Engineer: The target is the Roadblock/LAMTOR2 domain-containing protein from Thiosocius teredinicola.

Target sequence: MNAKSNVKEVMNKKLKPILSELRNFSNDIEAAAVMSRDGINIASVMDDTVDPDRLGAMCASLLSLGDKTSAELKRGKLKQVLIEGEQGCILMVQIGQRAVLAVVSKPTSNLGMVFLEAKKTVKTIIDSKLI

Starting minibinder sequence: DEVTFEQVLFHAILERRLRRAARRFPGVDVDPAEFPPDEGYSYEAAQALRRAERLERELAEARSAEEAERILRRHFRAALRRYQ

A model of the two together, with the target as the first chain:
Amino acid sequence: MNAKSNVKEVMNKKLKPILSELRNFSNDIEAAAVMSRDGINIASVMDDTVDPDRLGAMCASLLSLGDKTSAELKRGKLKQVLIEGEQGCILMVQIGQRAVLAVVSKPTSNLGMVFLEAKKTVKTIIDSKLI
Amino acid sequence: DEVTFEQVLFHAILERRLRRAARRFPGVDVDPAEFPPDEGYSYEAAQALRRAERLERELAEARSAEEAERILRRHFRAALRRYQ
């Protein structure tokens, strides 16, 4: 057996701890996931009430529309999307050109700190060289 | 040793396909690690596997976990051959 047959173990050792740290940053963060640009779930930390494949599909649709909207209105390359609802937020931040970090949070008066921690997490993931 | 993003994505796509099949056939027993792409496997090839409409149609018509496993294994092997 060579080490490449253990892709899942490498992901679990590197990516899941990073996501767990983000989720544990604040009681308001309910879920964190890394997915491909088109919504394939790569790694996630969330409770059993959230389906990571459904989350990925919904985020991919939003990012696709965001890309088209930004291009149409000449705003350039999409950097992030925020969905703010009455019961919390969903933040989608690009990880380089090939992946996305999604963060699901409760309502919070400190959304700015959630944004900052998400961006720090993206930097950590990029520095890990996995993506 | 390092794994490439393409290998990660390919593995994740296979896992997603297995989870979808398992919703209809909880006894499906296929391990994505059986189908490791080499270092040259490209992002474009992984995305093409994601769009495999024929796999979806065949799985929708499958009548047992054993048939679903056979369909999945055939498509996973074909994806490796097509995109290497």

Analyst: Every structure and outcome here is a computed prediction, not a measurement.

Engineer: Is this binder improved by L9W+H11M?

Analyst: It appears not; predicted binding worsens. In the binder's first helix, Leu9 rests against target Ile40, and His11 against target Val7 and Lys8. The variant cannot be placed reliably on the target. Tryptophan may be too bulky beside Ile40, but either change could be responsible.

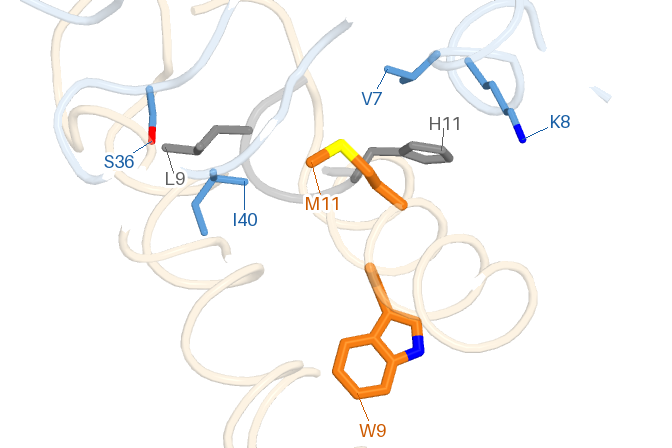
L9W+H11M laid onto the parent's pose near target Val7, Lys8 and Ile40, with old side chains gray, new ones orange and target residues blue. In every panel, a dashed line is a polar contact in that particular model; the text counts only contacts that most of the models share.

Engineer: Would the E39Y+Y43M variant bind more weakly than the parent sequence, or more strongly?

Analyst: More weakly, the prediction suggests. Binder loop residues Glu39 and Tyr43 only graze target Lys4 and Arg98, respectively, yet the variant has no dependable binding mode. Such faint contacts do not explain the loss.

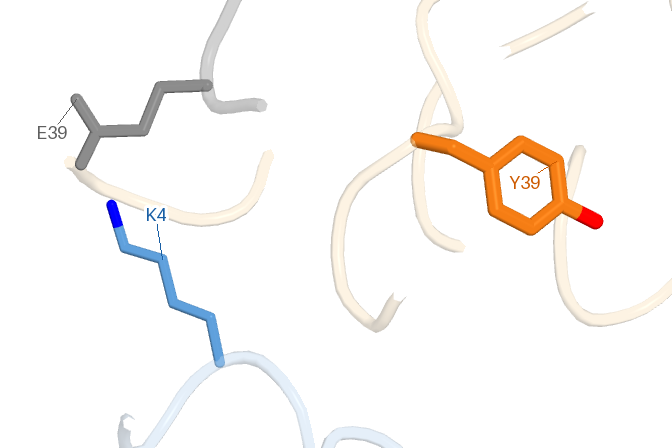
E39Y laid onto the parent's pose beside target Lys4.

Engineer: How does F5M+R23A+Q47N affect recognition of the target?

Analyst: Predicted recognition suffers, and the binder's placement becomes uncertain. Binder Phe5 sits against target Ile42, Arg98 and Ile131, whereas Arg23 just brushes target Asp51 and Asp53, and Gln47 target Asp38. Losing an aromatic ring from a largely hydrophobic site is a plausible cause, though the changes are not separated.

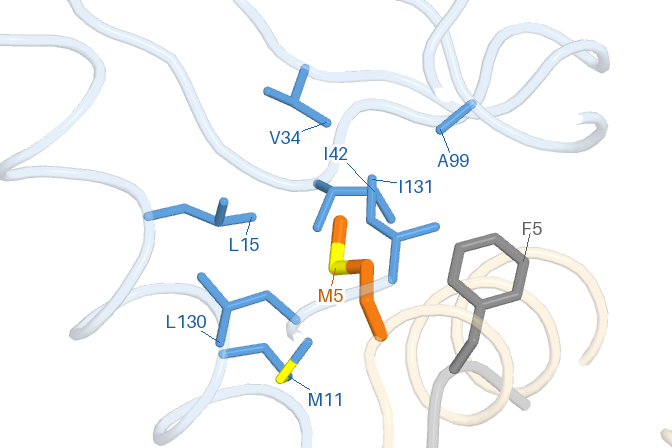
F5M among target Met11, Val34, Ile42 and Ile131.

Engineer: Does D1N+R19K improve the binder?

Analyst: Apparently not; modelled binding is weaker, with no clear docking position. Binder Asp1 has no lasting target contact, while Arg19 in the first helix forms a salt bridge with target Asp53. Lysine keeps the charge but might lack the reach or hydrogen-bonding geometry needed there. An effect of D1N cannot be excluded.

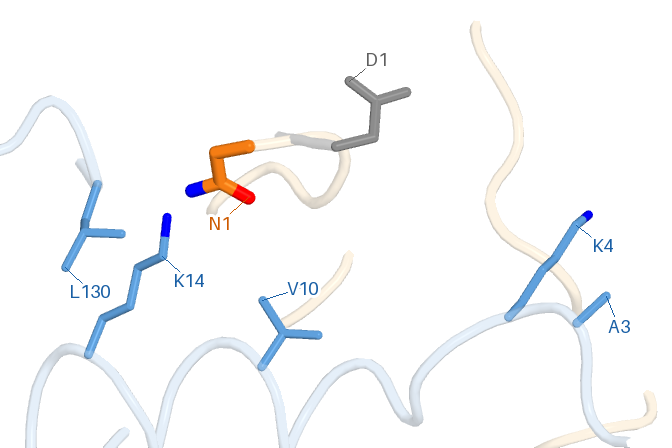
D1N with target Ala3, Lys4 and Val10.

Engineer: Would A45P+Q47R bind more weakly or more strongly than the parent sequence?

Analyst: More strongly, by prediction, so this becomes the parent sequence. Both changes lie in the binder's second helix. Pro45 lightly touches target Asp38, where Ala45 has no stable contact, and Arg47 gives up glutamine's faint touch there.

Elsewhere, binder Tyr43 now lies against Asp38 and hydrogen-bonds to it, while binder Arg50 loses its salt bridge to Asp38 and its packing against Asp38 and Ile40. Proline restricts the backbone and might reposition the neighbouring loop, but neither change can be credited alone.

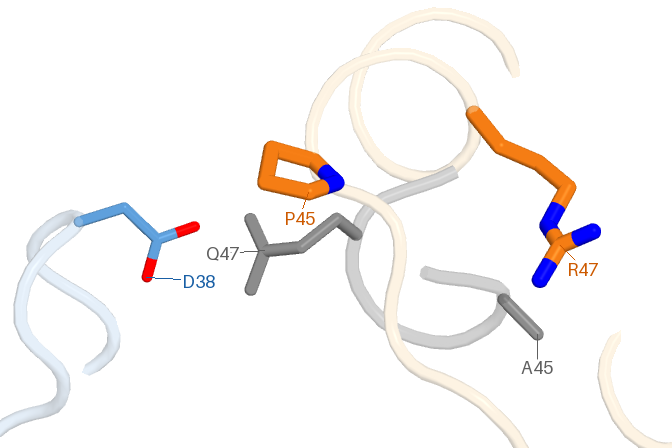
A45P+Q47R near target Asp38, with the old binder laid onto the new pose.

Engineer: What does V3L+A33Q do to recognition?

Analyst: It is predicted to suffer. Both are binder loop positions. Leu3 keeps valine's contacts with target Val7 and Val10 but loses Asn6. Ala33 only skims target Lys4, whereas Gln33 meets target Asn6 and hydrogen-bonds to the Val7 backbone. The new bond does not make a better design, and the contacts leave the reason unclear.

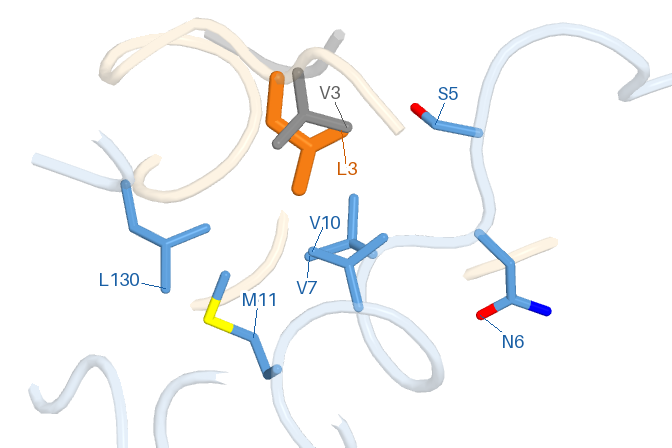
V3L beside target Asn6, Val7 and Val10.

Engineer: Is the binder improved by A48G?

Analyst: It appears not; computed binding worsens. Position 48, in the binder's second helix, has no persistent target contact with either residue. Glycine's flexibility may destabilise the helix.

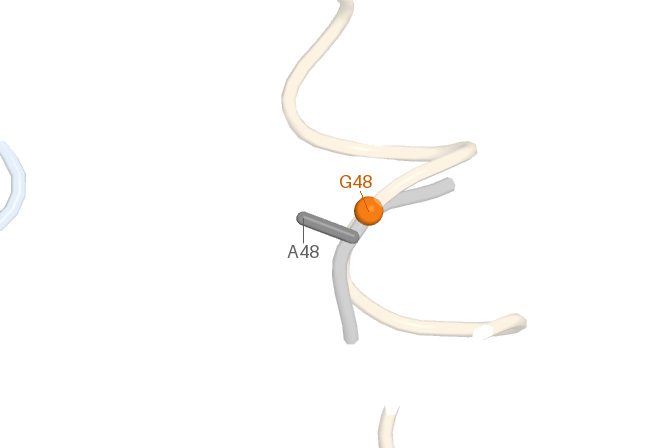
A48G, with no target residue close enough to draw.

Engineer: Would E2D make binding weaker or stronger?

Analyst: Weaker is the prediction. Binder Glu2, in the loop before the first helix, grazes target Asn6, and the shorter Asp2 has no consistent contact. That small difference hardly accounts for the result.

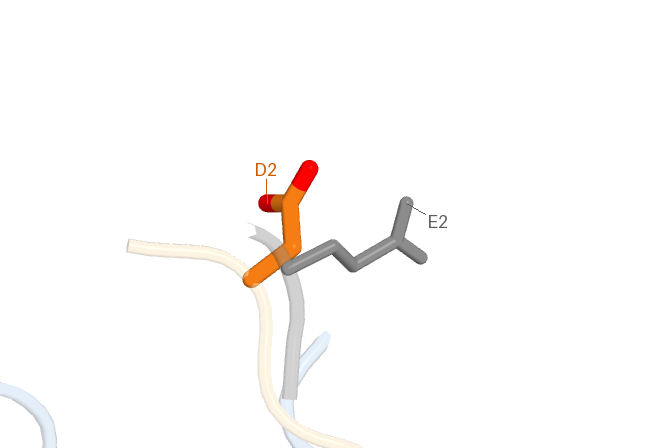
E2D, with no target residue near enough to show.

Engineer: Help me understand the effect of F5W+E6D on recognition.

Analyst: Predicted recognition suffers. Binder Trp5 retains phenylalanine's contacts with target Ile42, Arg98 and Ile131 and adds Val34, Met35, Ser36 and Ala99. Binder Asp6 preserves glutamate's salt bridge to Arg98.

However, the binder shifts. Its Val8 gains contact with target Lys8 and its Leu9 with Ser36, but its Arg16 leaves target Asp53 and its Arg23 loses a salt bridge to target Asp51. Fitting the larger ring may carry a cost further along the helix.

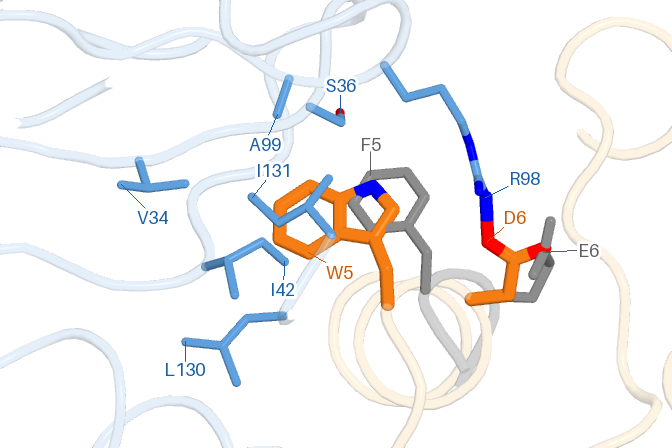
F5W+E6D among target Val34, Ser36, Ile42, Arg98 and Ile131.

Engineer: Is the binder improved by F5W+E6D+V8A?

Analyst: It appears so; predicted binding strengthens, and this becomes the parent sequence. Binder Trp5 nestles against target Val34, Met35, Ser36, Ile42, Ala99 and Ile131, Asp6 pairs with target Arg98, and Ala8 touches target Met11 as valine does.

The pose shifts again, bringing binder Gln7, Leu9 and His11 against target Val7, Ser36 and Asn6, respectively. Binder Arg23 still loses its bridge, but Arg16 stays on target Asp53. Only V8A separates this from the previous variant, so it makes the difference in this setting. The smaller side chain probably lets the helix settle with tryptophan in place.

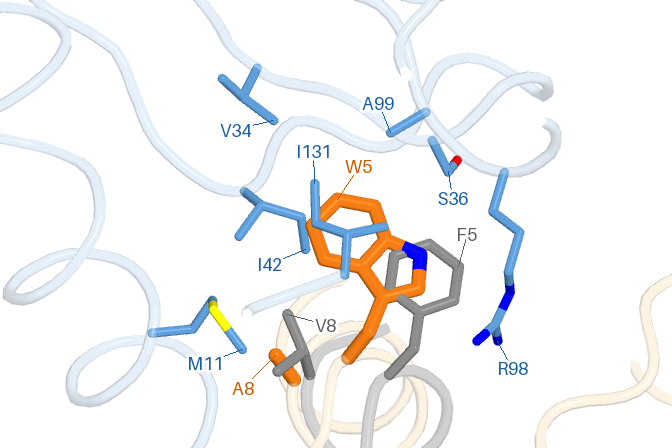
F5W+V8A with target Met11, Val34, Ile42 and Ile131.

Engineer: Would W5F+E15N bind more weakly or more strongly than this parent sequence?

Analyst: Far more weakly, by prediction, with no trustworthy pose. The variant shrinks binder Trp5 and removes the charge of Glu15, which hydrogen-bonds to target Asn6 and forms a salt bridge with Lys8. Any relief of repulsion from nearby target Glu9 seems outweighed, though the blame cannot be divided between the changes.

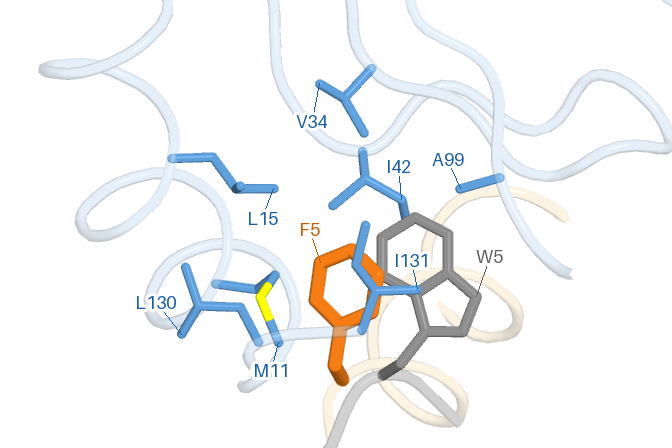
W5F laid onto the parent's pose among target Val34, Ile42, Ala99 and Ile131.

Engineer: What is the effect of P32L on recognition?

Analyst: Modelled recognition suffers greatly, and the binder has no settled placement. Its Pro32 only brushes target Asn6, so direct contact explains little. Proline's rigidity may hold this loop in a useful shape.

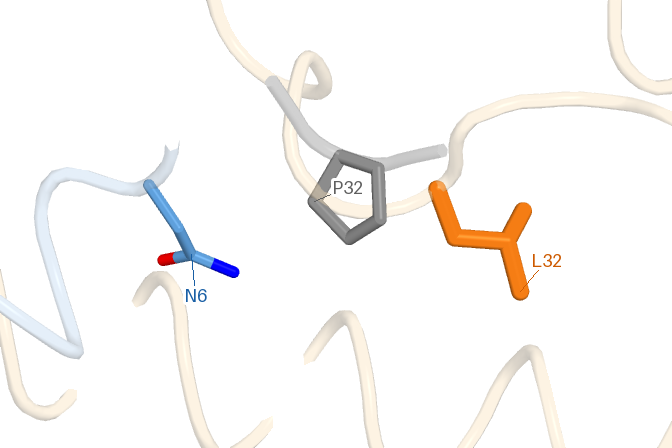
P32L laid onto the parent's pose beside target Asn6.

Engineer: Does L9G+R19Y+A33Q improve the binder?

Analyst: It appears not; predicted binding is much worse, and no reliable complex emerges. In the parent, binder Leu9 covers target Ser36, Ile40 and Ile42, Arg19 pairs with target Asp53, and Ala33 rests on target Ser5. Lost hydrophobic packing, a more flexible helix and a missing salt bridge could all contribute.

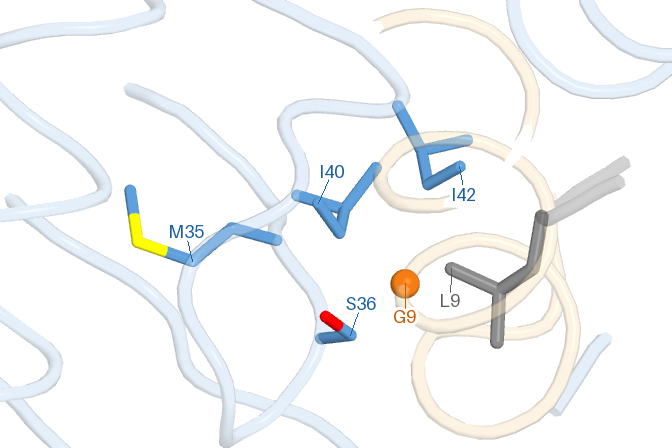
L9G laid onto the parent's pose near target Ser36, Ile40 and Ile42.

Engineer: Would the Y43K variant bind more weakly or more strongly?

Analyst: It is expected to bind far more weakly, and its position is unresolved. Binder Tyr43 hydrogen-bonds to target Asp38. Lysine offers a complementary charge, but that apparently cannot replace a hydroxyl held in place by a rigid ring.

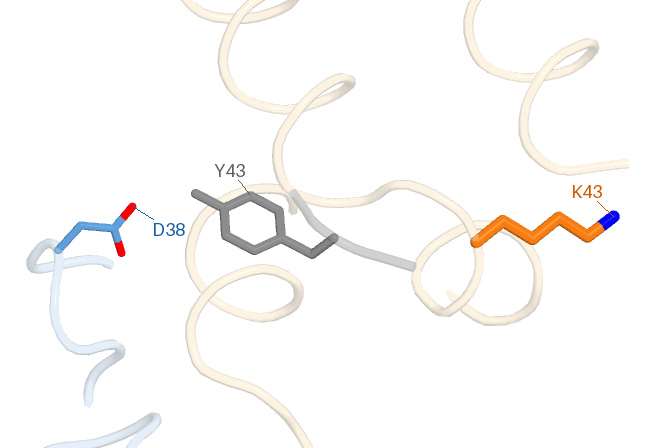
Y43K laid onto the parent's pose beside target Asp38.

Engineer: How does R17M affect recognition?

Analyst: Predicted recognition improves, and the change joins the parent sequence. Neither Arg17 nor Met17, in the binder's first helix, keeps contact with the target, although binder Ala33 gains packing against target Asn6. Methionine might help the binder's own packing and so position that loop, but the contacts do not establish this.

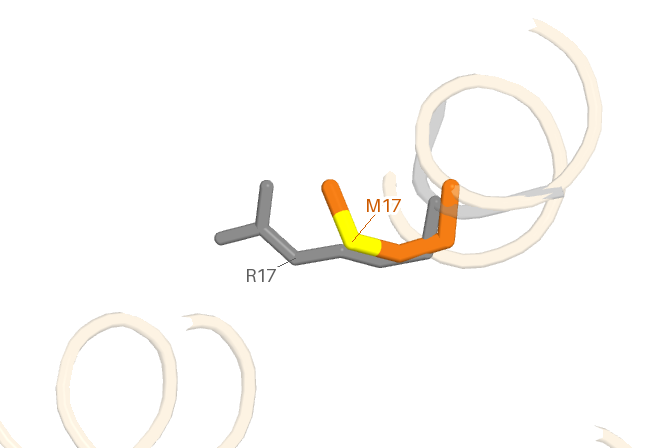
R17M, with no target residue close enough to draw.

Engineer: Is the binder improved by D6S+R16Y?

Analyst: It appears not; computed binding falls sharply, leaving no convincing pose. In the parent, binder Asp6 forms a salt bridge with target Arg98, and binder Arg16 lies against target Asp53. Each change removes a charge facing its opposite, so either could plausibly do the damage.

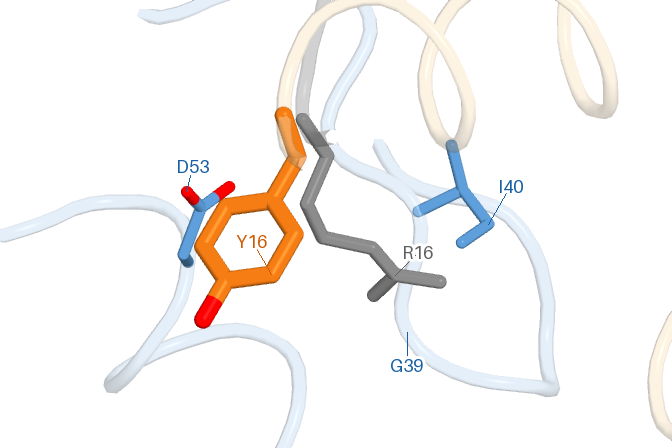
R16Y laid onto the parent's pose near target Gly39, Ile40 and Asp53.

Engineer: Would H11Y weaken or strengthen binding?

Analyst: It is predicted to weaken it greatly. Binder His11 fits against target Asn6 and Val7 and hydrogen-bonds to the Val7 backbone. Tyr11 keeps only the Val7 packing. Binder Ala8 also loses target Val7, and binder Ala33 loses Asn6, although binder Glu15 no longer sits close to target Glu9. Tyrosine is probably too long to reproduce histidine's hydrogen bond and may disturb its neighbours.

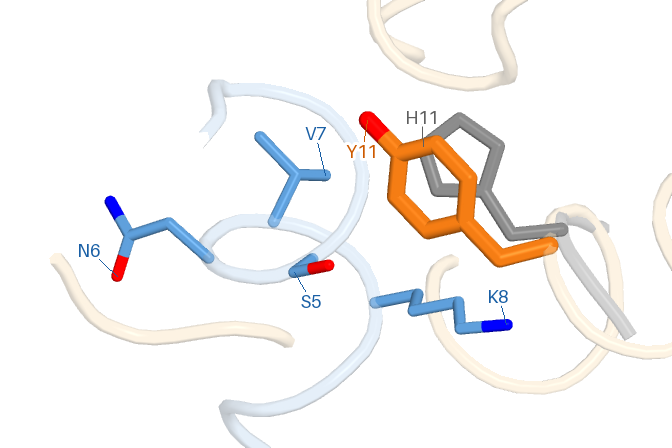
H11Y beside target Ser5, Asn6, Val7 and Lys8.

Engineer: What does A33I+Y43N do to recognition?

Analyst: Recognition suffers badly in the prediction. Binder Ala33 sits snugly on target Ser5 and Asn6, whereas Ile33 only skims these and Lys4. Binder Asn43 loses tyrosine's hydrogen bond and packing with target Asp38. New contacts from binder Val3 to target Met11 and binder Arg16 to target Ile40 do not compensate. Isoleucine's branching may fit poorly, and asparagine may be too short.

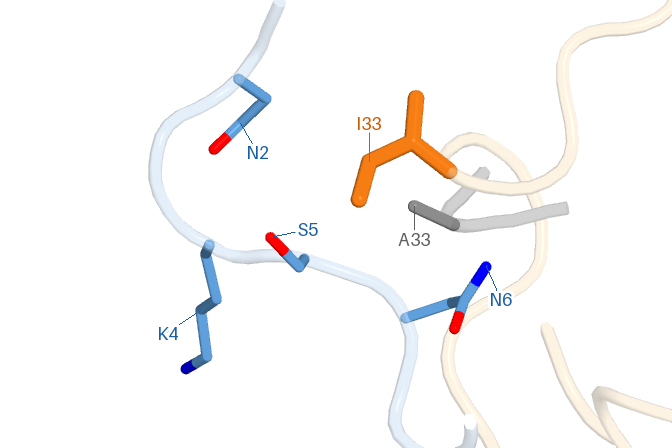
A33I near target Lys4, Ser5 and Asn6.

Engineer: Which design is best overall?

Analyst: The one carrying F5W+E6D+V8A+R17M+A45P+Q47R. It is predicted to bind far better than the starting design, with a confidently modelled interface.

Final sequence: DEVTWDQALFHAILERMLRRAARRFPGVDVDPAEFPPDEGYSYEPARALRRAERLERELAEARSAEEAERILRRHFRAALRRYQ

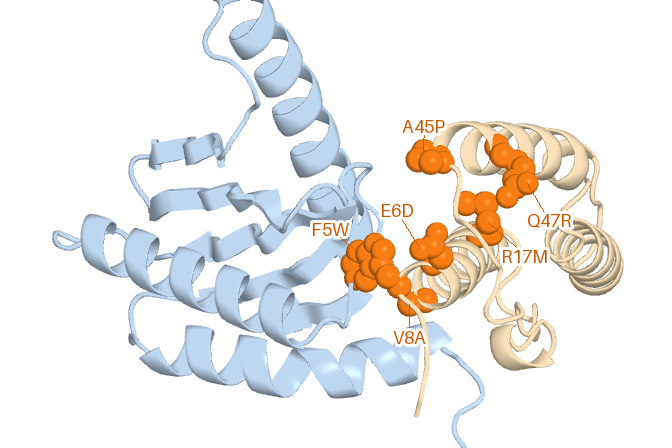
The whole final complex, with the target pale blue, the binder pale orange and side chains that differ from the start as orange spheres.

Engineer: What does this target want from a binder?

Analyst: The predictions favor a helix with a hydrophobic face. Binder Trp5 occupies the patch around target Val34, Ile42, Ala99 and Ile131, while binder Leu9 and Ile13 cover target Ile40. Tryptophan, introduced alongside Asp6, pays off with a small alanine at binder position 8, facing target Met11, but not with valine there.

Around that core, they favor matched polar partners: binder Asp6 for target Arg98, Glu15 for target Lys8 and Asn6, and Arg16 and Arg19 for target Asp53. Those positions change only in combinations, so the evidence is more direct for binder His11, bonding to the target's Val7 backbone, and Tyr43, bonding to target Asp38. The favored design also has a compact Ala33 against target Ser5 and Asn6, and Met17 away from the interface.

The predictions argue against removing those paired charges, replacing His11 with tyrosine or giving up Tyr43. They also disfavor swapping binder Pro32 for leucine or Ala48 for glycine, even though these residues make little or no contact with the target.